Redesigning a minibinder for ribosome hibernation promoting factor

The target was bacterial ribosome hibernation promoting factor: MNTSVRFKNLESSEALRTYVSEKLNRLEKYFNGPAEANVVLSIEKFRHSAEINLTGDRLSINGKEETEEMYAAIDMVLDKMEVQIKRSKQKSRTHRSKGKNFATDAAKGTDDSAGQPRVRIHHIEYKPMDVDEAVMQMDLTTDSFLVFTDARTNMVNVLYRQKDGHFGLIQPRS

The starting binder had 76 residues: SPKIEEVFEAQVEYFRERHAELSEEQKQQVISQLESFKGSVYEAMKANGDESEELISEVFRRIISLLIYQVEQQNQ

The predicted pose of the binder on its target:
């Protein structure tokens, strides 16, 4: 896989370049033709950001994660991209709704079965939003929760997915 | 519950160790706001059957990240 790594607002690191390149090479098995990856690693204050643009086999996949650790940001974005690649490849090979439902259920079941340490991809949304927007964001993913800033109150809120399919909202006490 | 207290204290310790550059006032503001979530997060996750320490810790880390962002927006 042809990989380009750029460092923004941090000193270049051969360790980070090697780490992200080796993890990207694990994804090469999902591609029949040539694949290209463009990586931007950046720091802004405490937020370590890894953004990856991956192209190949007529797929264009963009991922960005921000965490408090650069290695964690890299792991999270690549794990999310692997899931998306697998779903894209599975979708193109099957016309059955059962396969689609199984992939969704497997993702949830995996989260519920986590008695072991796991790398999970969670996107931190720093832009304030109202509750209705937070619900819409949750509906675009299979994530079990979303932590956001309420645009009305400027307070941190937690939206979480209940087992019955409804959403719960945790707000701070004043 | 002793379990939530252990998870919460671990997240406070994690925060203090990794964000030593914040002032004590800023750190106390983050910890005070984080504490307001402690019971609510635990009860919500318990009621939903998702009381794993890993999940609860991840929720706290996300809350901490946003609280730090807010404290820094105040130009301290």
């Amino acid at each position: 896989m042809n990989t380009s790594v750029r460092f923004k607002n941090l000193e270049s690191s051969e360790a980070l370049r090697t780490y992200v390149s080796e993890k990207l090479n694990r994804l090469e098995k999902y591609f029949n033709g040539p694949a290209e990856a463009n990586v931007v690693l950046s720091i802004e204050k405490f937020r370590h950001s890894a953004e990856i643009n991956l192209t190949g086999d007529r797929l264009s996949i963009n991922g960005k994660e921000e965490t408090e650790e650069m290695y964690a940001a890299i792991d999270m974005v690549l794990d999310k991209m692997e899931v998306q690649i697998k779903r894209s490849k599975q979708k193109s090979r099957t016309h059955r709704s059962k396969g689609k439902n199984f992939a969704t259920d497997a993702a949830k079941g995996t989260d519920d079965s986590a008695g072991q340490p796991r790398v999970r991809i969670h996107h931190i949304e720093y832009k304030p939003m109202d509750v209705d927007e937070a619900v819409m964001q949750m509906d675009l993913t299979t994530d079990s929760f979303l932590v956001f800033t309420d645009a009305r109150t400027n307070m941190v809120n937690v939206l979480y997915r209940q087992k019955d399919g409804h959403f719960g909202l945790i707000q701070p006490r004043s | 519950s002793p379990k939530i207290e252990e998870v919460f204290e671990a997240q406070v310790e994690y925060f203090r160790e990794r964000h030593a550059e914040l002032s004590e006032e800023q750190k106390q503001q983050v910890i005070s706001q984080l504490e307001s979530f402690k019971g609510s997060v635990y009860e919500a996750m318990k009621a939903n059957g998702d009381e794993s320490e890993e999940l609860i810790s991840e929720v706290f880390r996300r809350i901490i990240s946003l609280l730090i962002y807010q404290v820094e927006q105040q130009n301290q």

In the starting model, the binder's second and third helices lay across a largely hydrophobic patch of target strands, which included F145, V147, V156, V158, Y160 and I170. Target loop residues such as I124, Y126 and P172 lined its edges.

All structures here were computed, and each effect reflects a model's assessment of the interface rather than a measurement. Every design was made from, and compared with, the best one so far, called the parent. Replacements always refer to binder residues.

1. S40→G + S65→F changed two serines that only grazed the target, S40 in helix 2 at I170 and S65 in helix 3 at I124 and Y126. Predicted binding was essentially unchanged, and the parent stayed. F65 reached target T55, while binder M45 lost its contact with target Y160, so gains and losses may have cancelled.

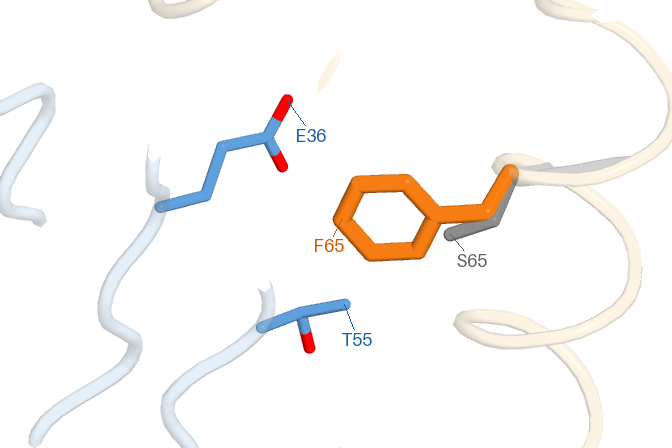
S65→F near target E36 and T55, with the old binder overlaid on the new pose, the old side chain gray, the new one orange and target residues blue. These views use one predicted model apiece and draw its polar contacts as dashes; the text follows the consensus of the predictions, so the two can differ.

2. R62→Y + I63→S altered the middle of helix 3, where R62 lay against target H122, I124, F145 and V147, and I63 against V147, V156 and V158. The modelled interaction got much weaker, and the pair was discarded. The binder shifted, with Y62 keeping most of arginine's partners but S63 hardly reaching the valines. Putting a small polar group on this greasy patch was a plausible cause, although neither replacement was tested alone.

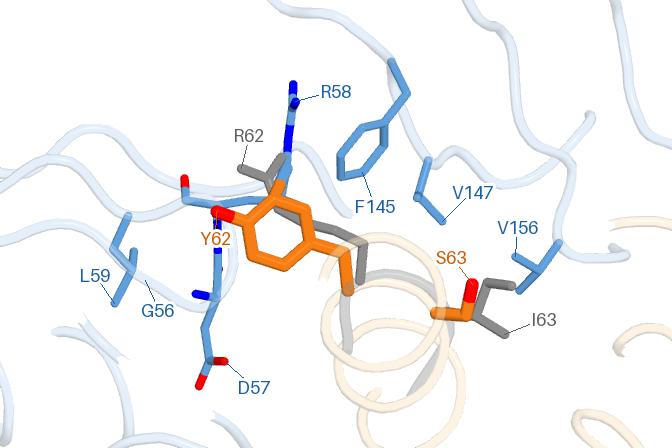
R62→Y + I63→S overlaid in the new pose, with target residues including F145, V147 and V156.

3. E72→R reversed a charge late in helix 3, at a position with no lasting target contact. The design performed about as well as the parent in silico and was not kept. The pose moved, but arginine found no steady partner either, which probably explained the indifference.

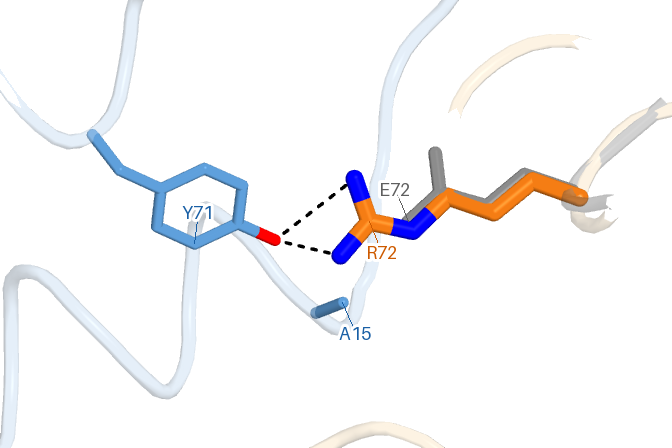
E72→R overlaid in the new pose, with target A15 and Y71.

4. Q70→E replaced a helix 3 glutamine that hydrogen-bonded to the backbone of target N154. Predicted binding was reduced, so glutamine stayed. E70 only brushed target N154 and V156, and the bond was gone. Glutamine's amide can donate a hydrogen bond to a backbone carbonyl, whereas charged glutamate cannot, a likely reason why such a similar shape did not suffice.

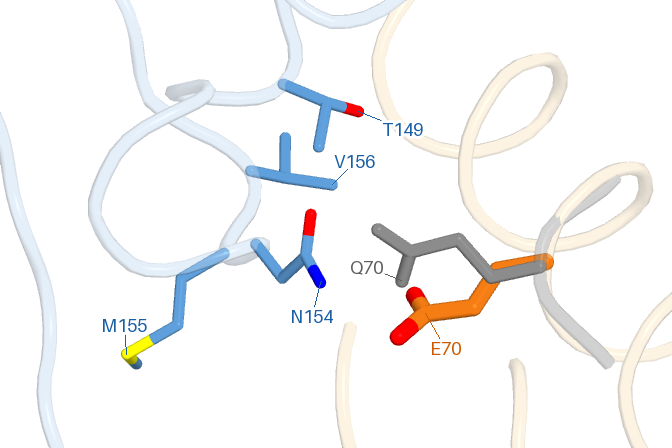
Q70→E beside target T149, N154, M155 and V156.

5. E58→D shortened an acidic side chain in helix 3 that rested on target F145. This made no appreciable difference to predicted binding, and the parent was retained. Aspartate still met F145, suggesting that the extra length was dispensable.

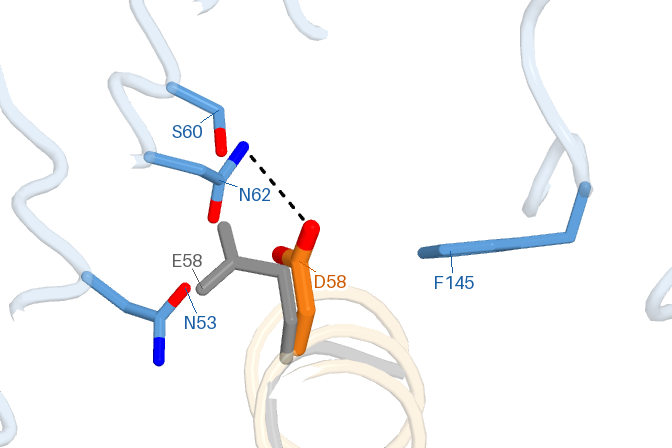
E58→D overlaid in the new pose, with target N53, S60, N62 and F145.

6. R18→I + E21→D changed helix 1 and the following loop, where neither old residue touched the target consistently. The design outperformed the parent in silico and took its place. I18 settled against target N2, T3, S4 and E36 and made a backbone hydrogen bond to N2. Binder Y14 and E17 also engaged target S4, while D21 remained without a partner. The contacts suggested that a compact, nonpolar isoleucine helped helix 1 fit against another set of strands, but its effect was not separated from that of D21.

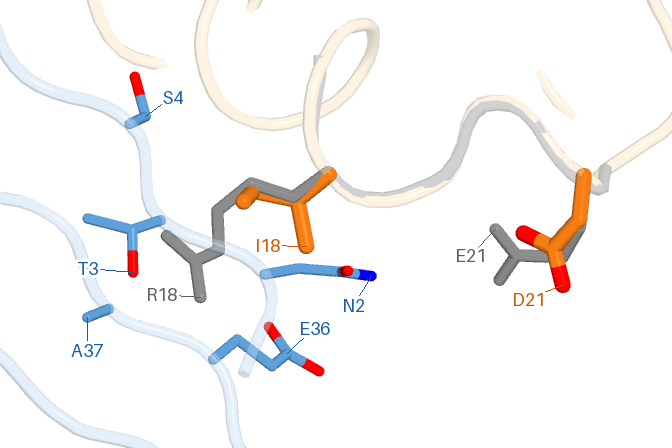
R18→I + E21→D overlaid in the new pose, with target N2, T3, S4, E36 and A37.

7. F37→Y + A47→E modified helix 2, where F37 nestled among target V156, V158, I170 and P172, and A47 skimmed K163. The modelled interaction was about as strong as before, and neither replacement was adopted. Y37 hydrogen-bonded to the backbone of target V156 but gave up V158 and I170, and E47 had no stable contact. New polar bonds may have merely offset the lost hydrophobic packing.

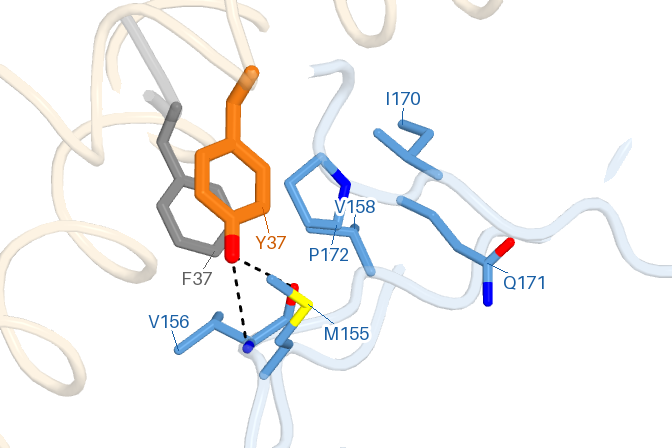
F37→Y among target M155, V156, V158, I170, Q171 and P172.

8. M45→F put a ring in place of a helix 2 methionine that touched target Y160. Predicted binding stayed level, so the parent stood. F45 kept Y160 and added target F145 and I170. The contacts did not explain why this broader packing brought no benefit.

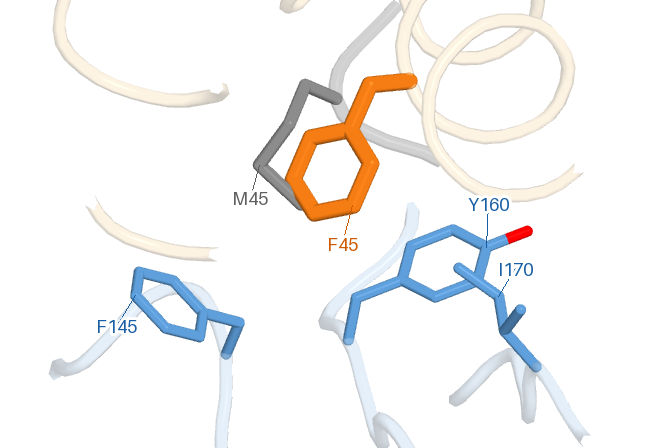
M45→F with target F145, Y160 and I170.

9. P2→D + L66→A changed a helix 1 proline with no regular target contact and a helix 3 leucine seated among target Y126, V147, F148 and V156. Predicted binding was far weaker, and the design was dropped. D2 found no partner, A66 retained only V156, and the pose shifted, costing helix 1 its contacts from Y14 to target S4 and N38. Lost hydrophobic bulk at position 66 seemed the likelier cause, though a contribution from D2 could not be excluded.

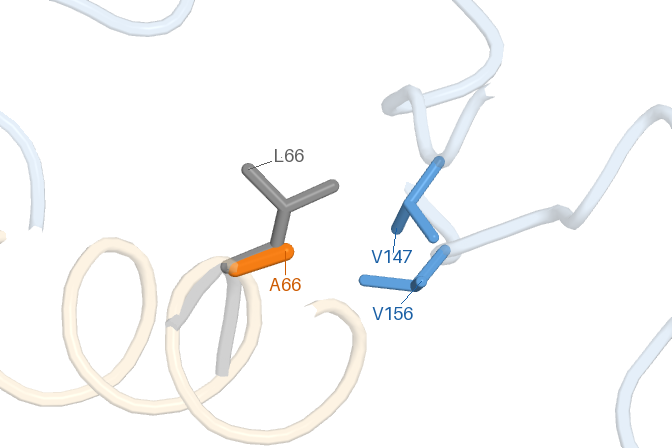
L66→A overlaid in the new pose, with target V147 and V156.

10. F37→H + R62→Q replaced the ring lying on target V156, V158, I170 and P172, along with the arginine on H122, F145 and V147. In silico, the design roughly matched the parent, which remained in place. Like tyrosine earlier, H37 bonded to the backbone of target V156. Q62 lay against target I124, F145 and V147. Unless the two effects masked each other, position 62 did not strictly need a positive charge.

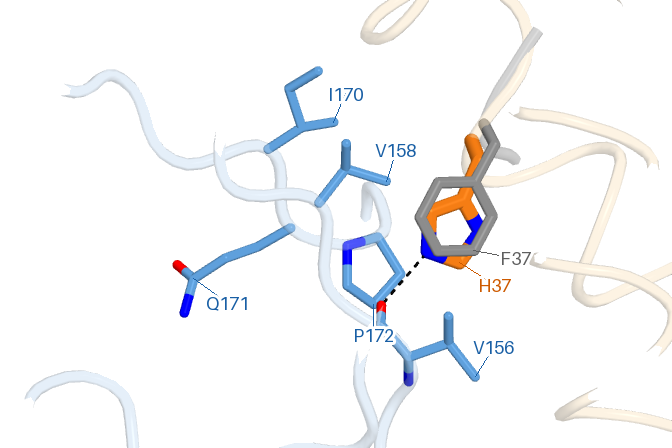
F37→H with target V156, V158, I170, Q171 and P172.

11. L55→E + E58→R changed two helix 3 residues that leaned on target F145, with E58 also forming a salt bridge to target R120 in this parent. The design underperformed in silico and was set aside. Both new side chains made only glancing contact with F145, the bridge disappeared and the binder moved. Either an acid beside the aromatic ring or a positive charge near R120 could have been responsible.

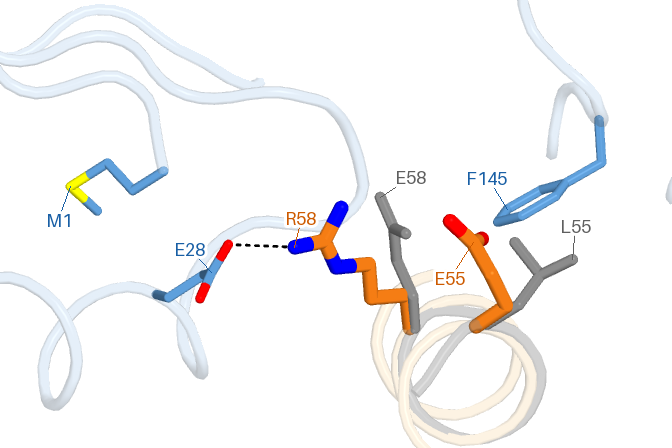
L55→E + E58→R overlaid in the new pose, with target M1, E28 and F145.

12. N48→Y exchanged a helix 2 asparagine that hydrogen-bonded to the backbone of target R161. Predicted binding was improved, and this design became the parent. Y48 gave up the bond and instead lay against target S144 and R161. A broad ring can cover more surface than a small amide, which probably outweighed the lost bond.

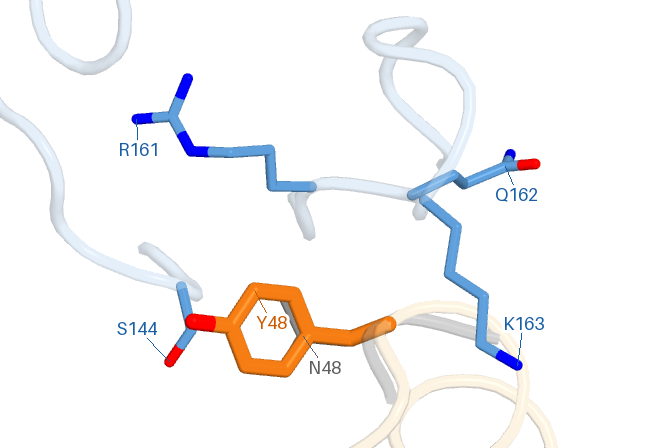
N48→Y beside target S144, R161, Q162 and K163.

13. E58→D + R62→E returned to helix 3, where E58 met target R120 and F145, and R62 now touched S60, H122, F145 and V147. The modelled interaction got weaker, and the pair was not carried forward. D58 preserved the salt bridge and E62 hydrogen-bonded to target H122, but helix 1 lost its hydrogen bonds to target E36 and N2. A reasonable local fit may have come at a cost elsewhere.

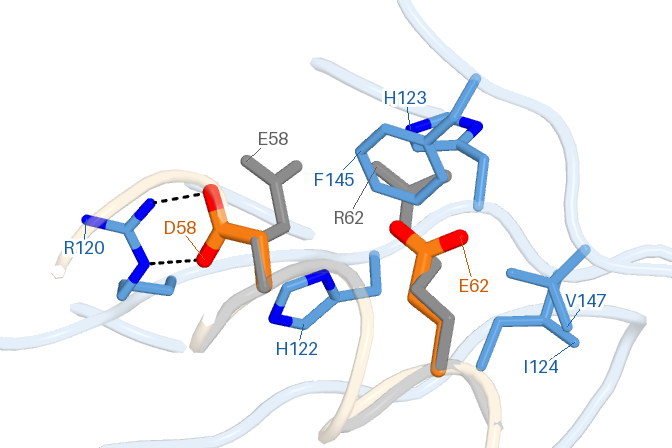
E58→D + R62→E overlaid in the new pose, with target residues including R120, H122, F145 and V147.

14. R62→E alone reversed the charge facing target S60, H122, F145 and V147. Predicted binding was weaker than the parent's, so arginine was kept. E62 held on to all but S60, yet the same helix 1 bonds vanished, as did a salt bridge from binder E53 to target R6. This replacement was thus enough to do harm without D58. Since glutamine had been tolerated alongside H37, the negative charge was a likelier problem than the shorter reach.

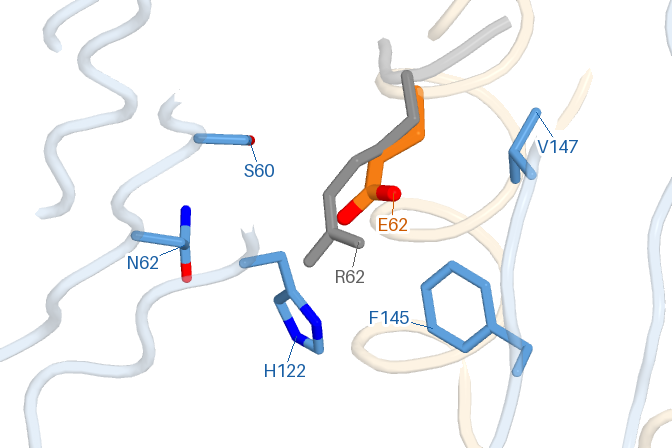
R62→E with target S60, N62, H122, F145 and V147.

15. Y48→A + S65→F removed the ring resting on target S144 and R161 and enlarged a serine at the fringe of T55, I124 and Y126. The combination underperformed in silico, leaving the parent in place. A48 scarcely reached target R161, Q162 and K163, while F65 contacted T55 and I124. Because S65→F had been part of a neutral pair in design 1, losing the tyrosine was the more probable cause, though this design did not isolate it.

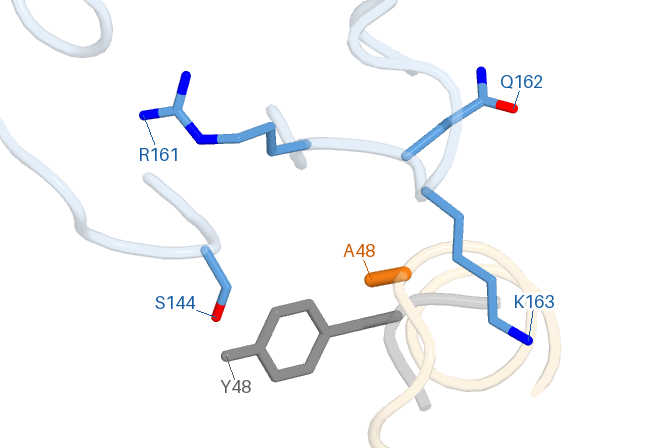
Y48→A beside target S144, R161, Q162 and K163.

The best overall was design 12, which carried R18→I + E21→D + N48→Y. Its predicted binding was far stronger than the starting binder's, and its interface was modelled with confidence.

Its sequence was: SPKIEEVFEAQVEYFREIHADLSEEQKQQVISQLESFKGSVYEAMKAYGDESEELISEVFRRIISLLIYQVEQQNQ

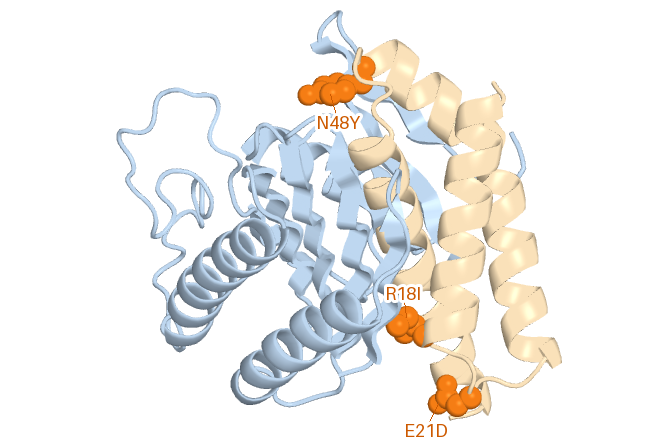
The final complex, with the target pale blue, the binder pale orange and the side chains from R18→I + E21→D + N48→Y as orange spheres.

The predictions favored a binder that covered the target's hydrophobic strands, around F145, V147, V156 and V158, with nonpolar side chains. In helix 3 these were L55, V59, I63, L66 and L67. Both of the largest setbacks involved shrinking one of them, I63 or L66, each alongside another replacement. In helix 2, position 37 held phenylalanine, and tyrosine and histidine rings were also tolerated in paired replacements.

Around that center, the models favored tyrosine at binder position 48 against target S144 and R161, and a hydrogen bond donor, glutamine, at 70 for the backbone of target N154. Either acid served at 58, near target R120, while 62 suited arginine and appeared to accept glutamine. Isoleucine at 18, introduced with D21, accompanied an extension of the interface to target N2, S4 and E36.

The changes to avoid were glutamate at binder position 62 or 70 and, on the evidence of paired replacements, small side chains at 48, 63 or 66 and the combination L55→E + E58→R. Extra contact alone was not enough, as designs with phenylalanine at 45 or 65 reached new target residues without improving predicted binding.